User: What chemical problem does this site on the carrier domain-containing protein from Nitrospira sp. pose for a nanobody?

Expert: It mixes acidic side chains, small hydrophobic patches and exposed backbone where helices give way to loops. A binder has to cover the nonpolar parts while replacing the hydrogen bonds that the polar groups make with water. All structures and effects on binding here are computed, so they are presumably reasonable guesses, not measurements.

User: Here are the sequences, numbered sequentially rather than by an antibody scheme.

Target: MPSKDDLTRAILQIIGETLVAKDLTAQGLELDSPVDSSLGLDSLDWAAVVVRIELETGIDPFAEGTIGRLKTVSDLIDLYVKAAV

Starting nanobody: QVQLQESGGGLVQAGGSLRLSCAASEHILSINTMGWFRQAPGKEREFVAAINWSGGFAYYADSVKGRFTISRDNAKRTQYLQMSSLKPEDTAVYYCAASLSRRGPVREEGYDYWGQGTQVTVSS

How do they meet?

Expert: Mainly through the binder's CDR2 and CDR3. CDR2 lies against the target's Leu55 to Ile59 and its N-terminal region, while CDR3 reaches Glu54, Asp60 and the C-terminus. The binder's Asn32 in CDR1 hydrogen-bonds to the target's Gly58 backbone, and framework Lys65 pairs with the target's Asp6.

User: What happens with serine 54 to arginine and tyrosine 59 to phenylalanine in CDR2, plus arginine 102 to lysine in CDR3?

Expert: This mutant is a better predicted binder and becomes the baseline. Arg54 rests against the target's Leu55, where serine bonded to the backbone. Phe59 still covers the target's Ser3 and Ile59, but gives up tyrosine's hydrogen bond to Thr57 and its contact with Ala84. Lys102 preserves the salt bridge to Glu54 and the backbone bond to Asp60, and the binder's Arg103 now reaches Glu64 and Ala83. No single mutation can take the credit.

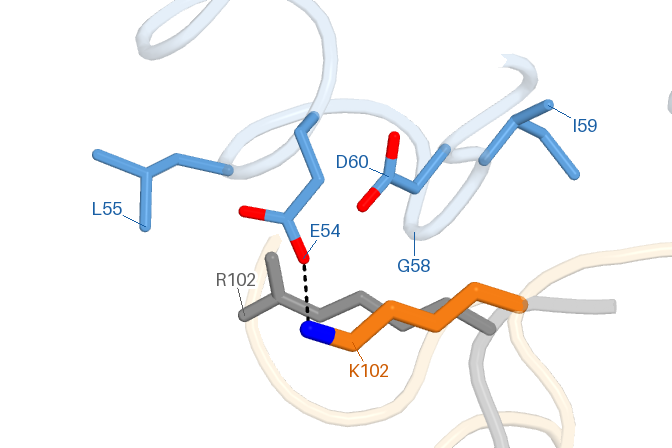
Arginine 102 to lysine, with the old side chain gray, the new one orange, and the target's Glu54, Leu55, Gly58, Ile59 and Asp60 blue. Dashes in these pictures mark polar contacts in a single prediction; the discussion ignores those that don't recur across predictions.

User: And aspartate 112 to asparagine in CDR3?

Expert: The modelled interface is essentially unchanged, so the baseline stays. Neither residue touches the target consistently, and removing this negative charge makes little apparent difference.

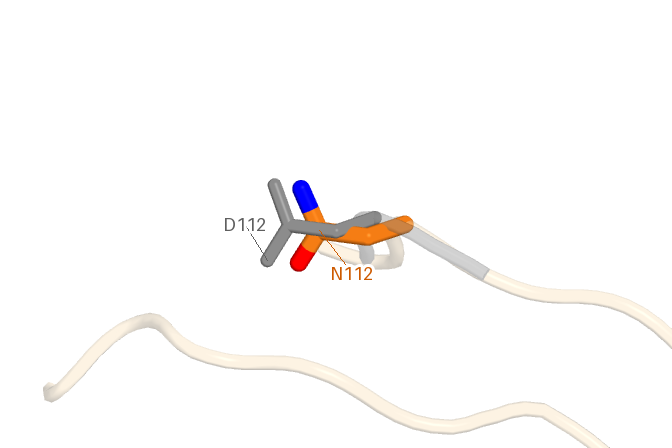
Aspartate 112 to asparagine, with no target residue near enough to draw.

User: What about arginine 54 to threonine, phenylalanine 57 to leucine and glycine 104 to alanine?

Expert: The mutant is predicted to bind far worse, with no reliable placement on the target. In the baseline, Arg54 touches the target's Leu55, Phe57 covers Asp6, Leu7 and Thr57, and Gly104 in CDR3 bonds to the Ala83 backbone. Shrinking the ring or crowding that bond could each hurt, but the effects cannot be separated.

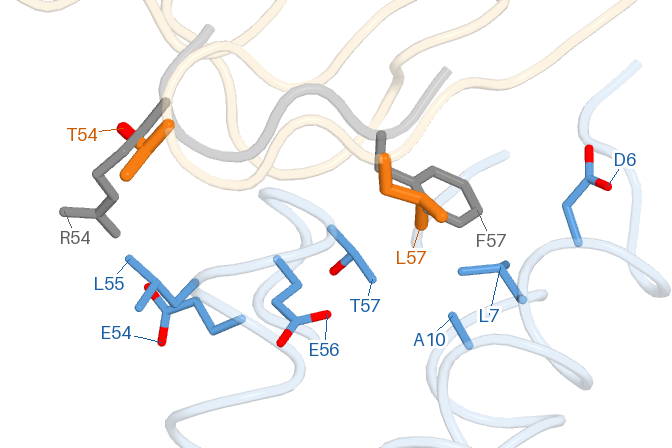
Phenylalanine 57 to leucine and arginine 54 to threonine, with the target's Asp6, Leu7, Ala10 and Glu54 to Thr57.

User: How does glycine 56 to aspartate in CDR2 fare?

Expert: It is predicted to destabilize the complex greatly, leaving the binding geometry uncertain. The glycine only grazes the target's Glu56. Aspartate may be repelled by that carboxylate, or the loop may need a backbone shape that glycine adopts more easily.

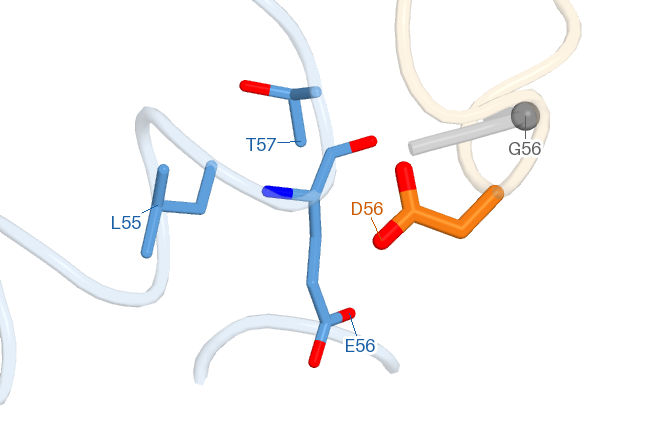
Glycine 56 to aspartate, overlaid on the baseline pose, with the target's Leu55, Glu56 and Thr57.

User: Next door, what does glycine 55 to lysine do?

Expert: Predicted binding stays about the same, and the mutation is not kept. Glycine skims the target's Leu55 and Glu56, whereas lysine lies against Glu56. The binder gains contacts at Lys102 and Val106, but loses Asn52's bond to the Glu56 backbone and Arg103's salt bridge to Glu64. These shifts may cancel.

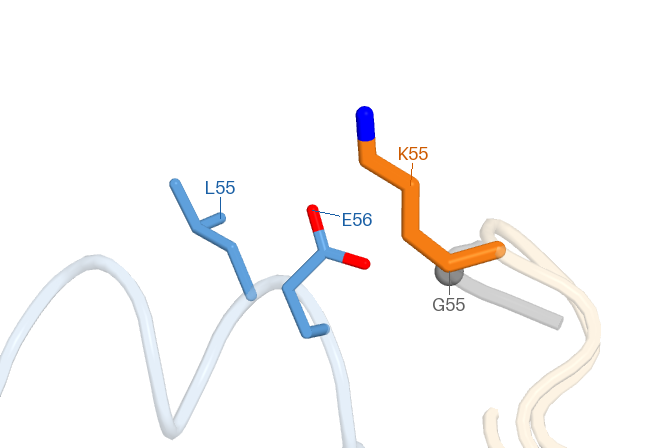
Glycine 55 to lysine, with the target's Leu55 and Glu56.

User: And glycine 110 to lysine in CDR3?

Expert: The modelled interface improves, making this the new baseline. The contacts do not explain it: neither residue steadily touches the target, and the binder's Val106 even loses its backbone bond to Ala84. Attraction to the acidic target or altered loop flexibility are possibilities.

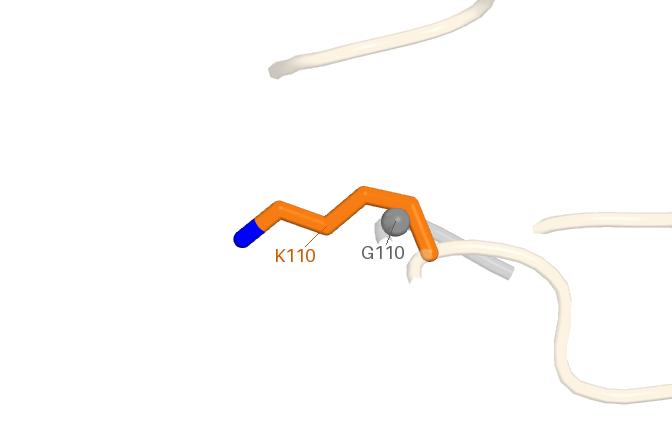
Glycine 110 to lysine, with no target residue within drawing range.

User: Suppose asparagine 52 to serine in CDR2 is combined with aspartate 112 to asparagine.

Expert: The pair is predicted to stabilize the complex, and both join the baseline. Asn52 sits against the target's Thr57 and Gly58; the shorter serine keeps Thr57 and hydrogen-bonds to the Glu56 backbone. The binder's Phe57 swaps a backbone bond to Glu56 for packing, and Arg54 leaves Leu55. Asn112 still makes no lasting contact and was neutral alone on the earlier baseline, so serine is the likelier cause.

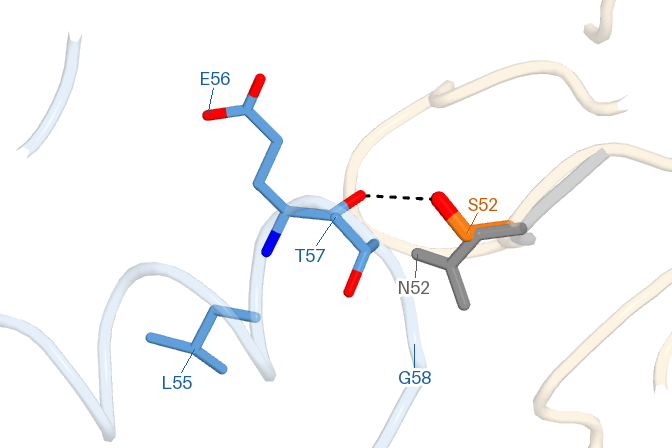
Asparagine 52 to serine, with the target's Leu55 to Gly58.

User: What follows from asparagine 32 to glycine with glycine 104 to tyrosine?

Expert: A much poorer predicted binder, so the baseline holds. Gly32 cannot supply asparagine's hydrogen bond to the target's Gly58 backbone. Tyr104 keeps the backbone bond to Ala83 and adds packing on Ala83 and Val85, but the binder's Phe57, Phe59 and Lys102 lose packing on Glu56, Ser3 and Glu54, respectively. Either mutation could be responsible.

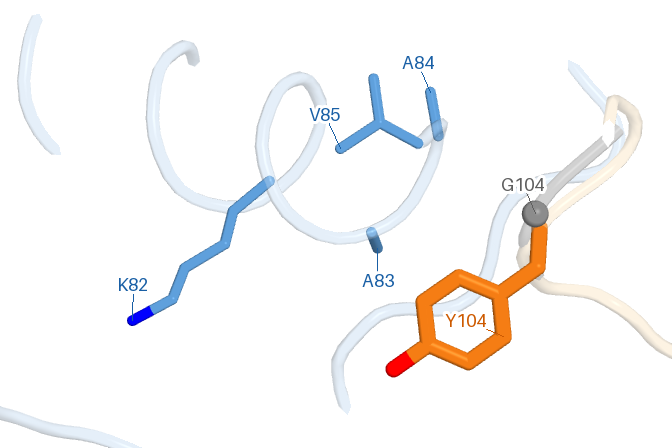
Glycine 104 to tyrosine, with the target's Lys82 to Val85.

User: What about glycine 55 to asparagine with phenylalanine 59 to threonine?

Expert: The modelled interface deteriorates sharply, and no dependable pose emerges. In this baseline, Gly55 bonds to the target's Leu55 backbone and Phe59 covers Ser3 and Ile59. Since position 55 accepted lysine earlier, replacing the ring with a small polar group seems the likelier problem, though that is not isolated.

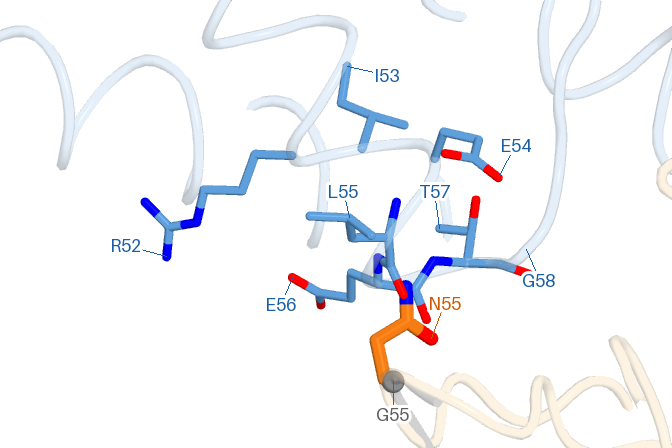
Glycine 55 to asparagine, overlaid on the baseline pose, with the target's Arg52 to Gly58.

User: And phenylalanine 57 to tyrosine with glycine 104 to methionine?

Expert: This mutant is predicted to bind much worse and has no convincing placement. Phe57 nestles among the target's Asp6, Leu7, Ala10, Glu56 and Thr57, where an added hydroxyl might lack room. Methionine could also obstruct the close approach of position 104 to the Ala83 backbone.

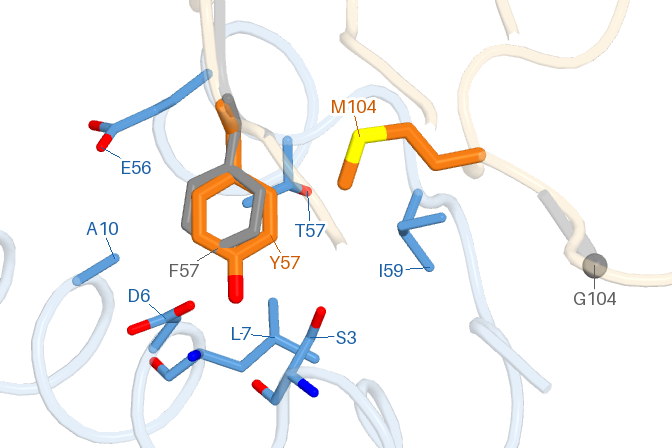
Phenylalanine 57 to tyrosine and glycine 104 to methionine, overlaid on the baseline pose, with target residues including Asp6, Leu7, Ala10 and Thr57.

User: How do phenylalanine 59 to histidine and arginine 103 to phenylalanine do?

Expert: Together they are predicted to destabilize the complex severely, and its arrangement becomes unclear. Arg103 forms a salt bridge with the target's Glu64 and a hydrogen bond to the Pro61 backbone, neither of which a phenyl ring can make. Histidine also brings a more polar ring to the target's Ile59. Both may contribute.

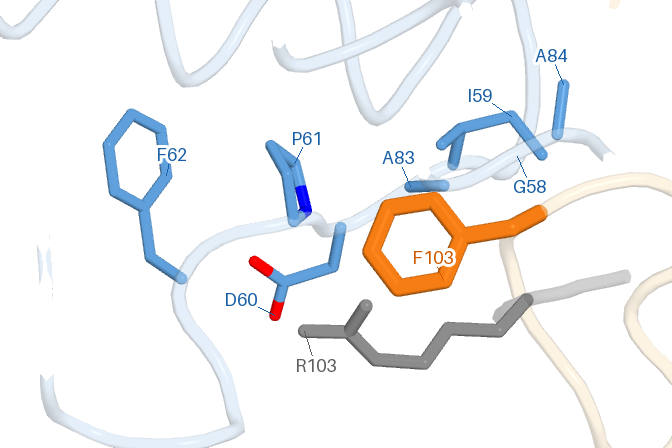
Arginine 103 to phenylalanine, overlaid on the baseline pose, with the target's Gly58 to Phe62, Ala83 and Ala84.

User: Consider glycine 55 to serine, glycine 104 to phenylalanine and proline 105 to valine.

Expert: The result is a far poorer predicted binder, without a trustworthy pose. The glycines bond to the backbone of the target's Leu55 and Ala83, while Pro105 sits against Ile59 and Ala84. Adding bulk while removing proline's rigidity may reshape CDR3, but the individual effects are unresolved.

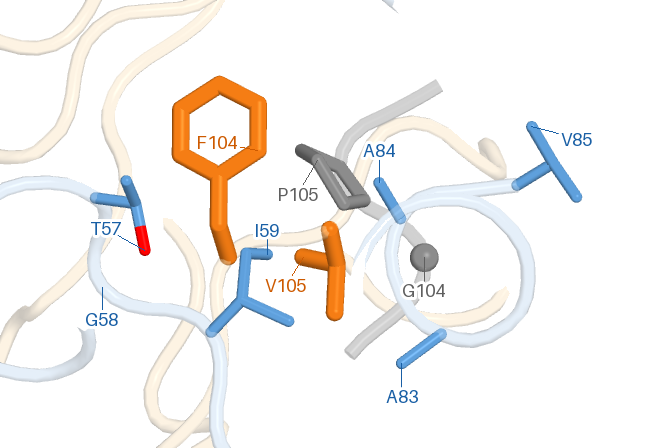
Glycine 104 to phenylalanine and proline 105 to valine, overlaid on the baseline pose, with target residues including Ile59 and Ala83 to Val85.

User: What about phenylalanine 57 to tryptophan with phenylalanine 59 to isoleucine?

Expert: Predicted binding is far worse, and the nanobody's position is in doubt. The original rings cover adjoining target patches around Leu7 and Ile59. One replacement is larger and the other branched, yet both are hydrophobic, which suggests that shape matters in at least one spot.

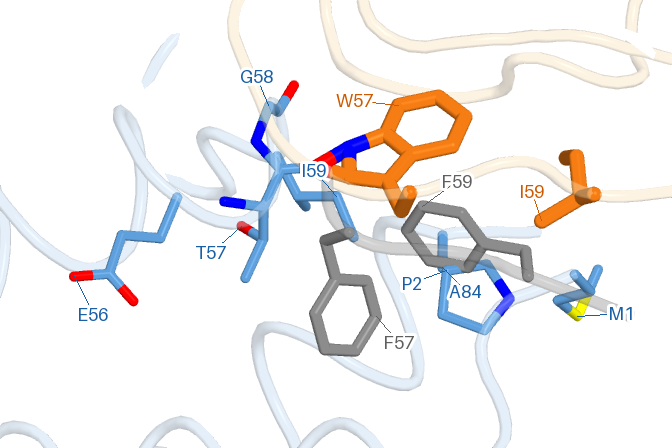
Phenylalanine 57 to tryptophan and phenylalanine 59 to isoleucine, with the target's Met1, Pro2, Glu56 to Ile59 and Ala84.

User: And phenylalanine 59 to leucine alone?

Expert: It is predicted to bind worse. Leucine still touches the target's Ser3 but no longer Ile59. The binder's Pro105 also loses that isoleucine, and Phe57 loses Glu56. The aromatic ring probably spans a gap that leucine cannot, supporting the packing around it.

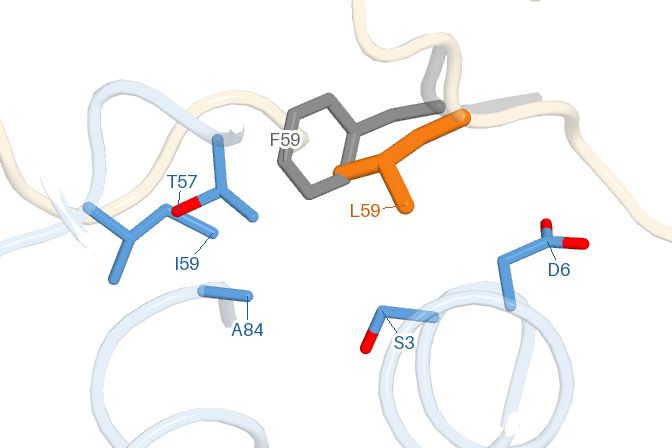
Phenylalanine 59 to leucine, with the target's Ser3, Asp6, Thr57, Ile59 and Ala84.

User: What does phenylalanine 59 to arginine do?

Expert: The modelled interface deteriorates greatly. Arginine only brushes the target's Ser3 and Ile59, and the binder's Phe57 again loses Glu56. Although the target is acidic overall, this patch seems to need a nonpolar face more than a positive charge.

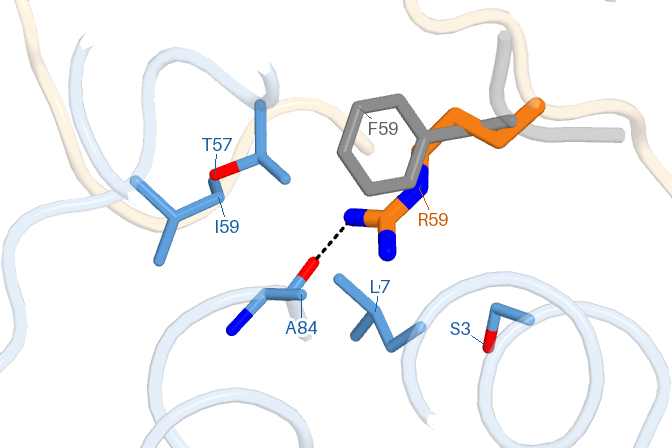
Phenylalanine 59 to arginine, with the target's Ser3, Leu7, Thr57, Ile59 and Ala84.

User: How about serine 52 to tyrosine with glycine 104 to tyrosine?

Expert: This is a much poorer predicted binder. Tyr52 bonds to the target's Leu55 backbone instead of Glu56's and lies along Glu56 to Gly58. Tyr104 keeps its Ala83 bond and adds one to Glu64. However, the binder's Phe57 loses Ala10 and Glu56, and Lys102 loses packing on Glu54. The bulky rings may gain their contacts by displacing more useful ones.

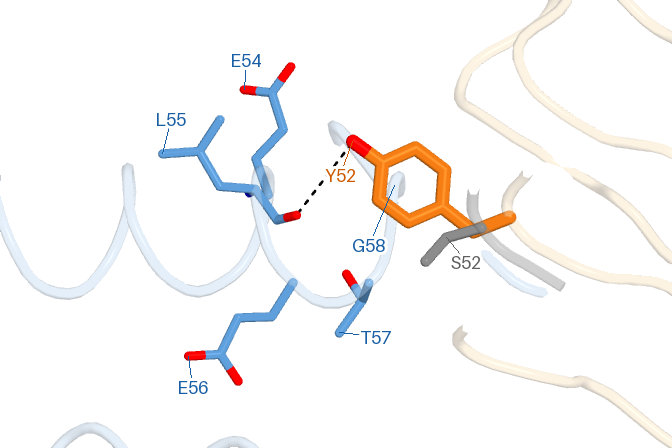
Serine 52 to tyrosine, with the target's Glu54 to Gly58.

User: And glycine 104 to isoleucine alone?

Expert: The mutation is predicted to destabilize the complex severely, leaving no credible pose. Glycine bonds backbone to backbone with the target's Ala83, and a branched side chain probably crowds that approach or strains the loop. Every mutant replacing this glycine fares badly, though only this one isolates the position.

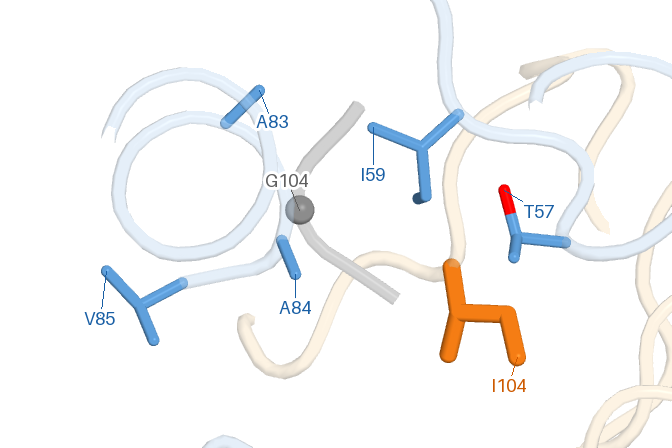
Glycine 104 to isoleucine, overlaid on the baseline pose, with the target's Thr57, Ile59 and Ala83 to Val85.

User: Which design is best overall?

Expert: The baseline carrying Ser52, Arg54, Phe59, Lys102, Lys110 and Asn112. It is predicted to bind far better than the starting nanobody, and its interface is modelled with confidence.

Final nanobody: QVQLQESGGGLVQAGGSLRLSCAASEHILSINTMGWFRQAPGKEREFVAAISWRGGFAFYADSVKGRFTISRDNAKRTQYLQMSSLKPEDTAVYYCAASLSKRGPVREEKYNYWGQGTQVTVSS

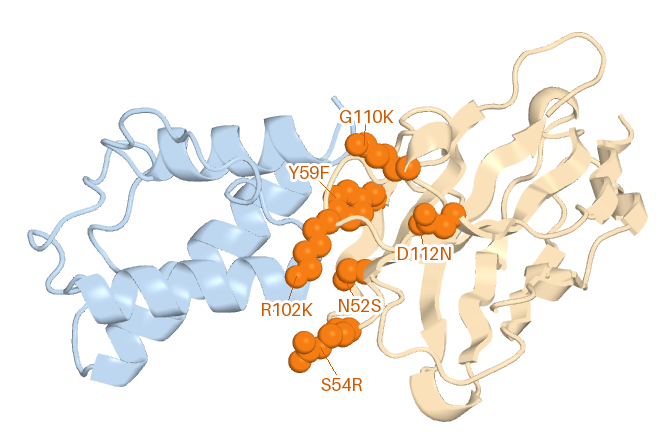
The final complex, with the target pale blue, the binder pale orange and side chains that differ from the start as orange spheres.

User: So what does this target want from a binder?

Expert: The predictions favor phenylalanine at binder position 59, over the target's Ser3 and Ile59, and at 57, over Leu7 and Ala10, although 57 is never varied alone. They favor positive side chains facing acidic partners: binder Lys65 with Asp6, Lys102 with Glu54 and Arg103 with Glu64. Lysine at 110 also helps in the model, without direct contact.

The target's exposed backbone appears to suit small polar residues, such as the binder's Asn32 and Ser52, and a close approach by Gly104, with Pro105 to Arg107 covering the target's C-terminus. The predictions argue against aspartate at binder position 56, leucine or arginine at 59, and isoleucine, or probably any bulky side chain, at 104.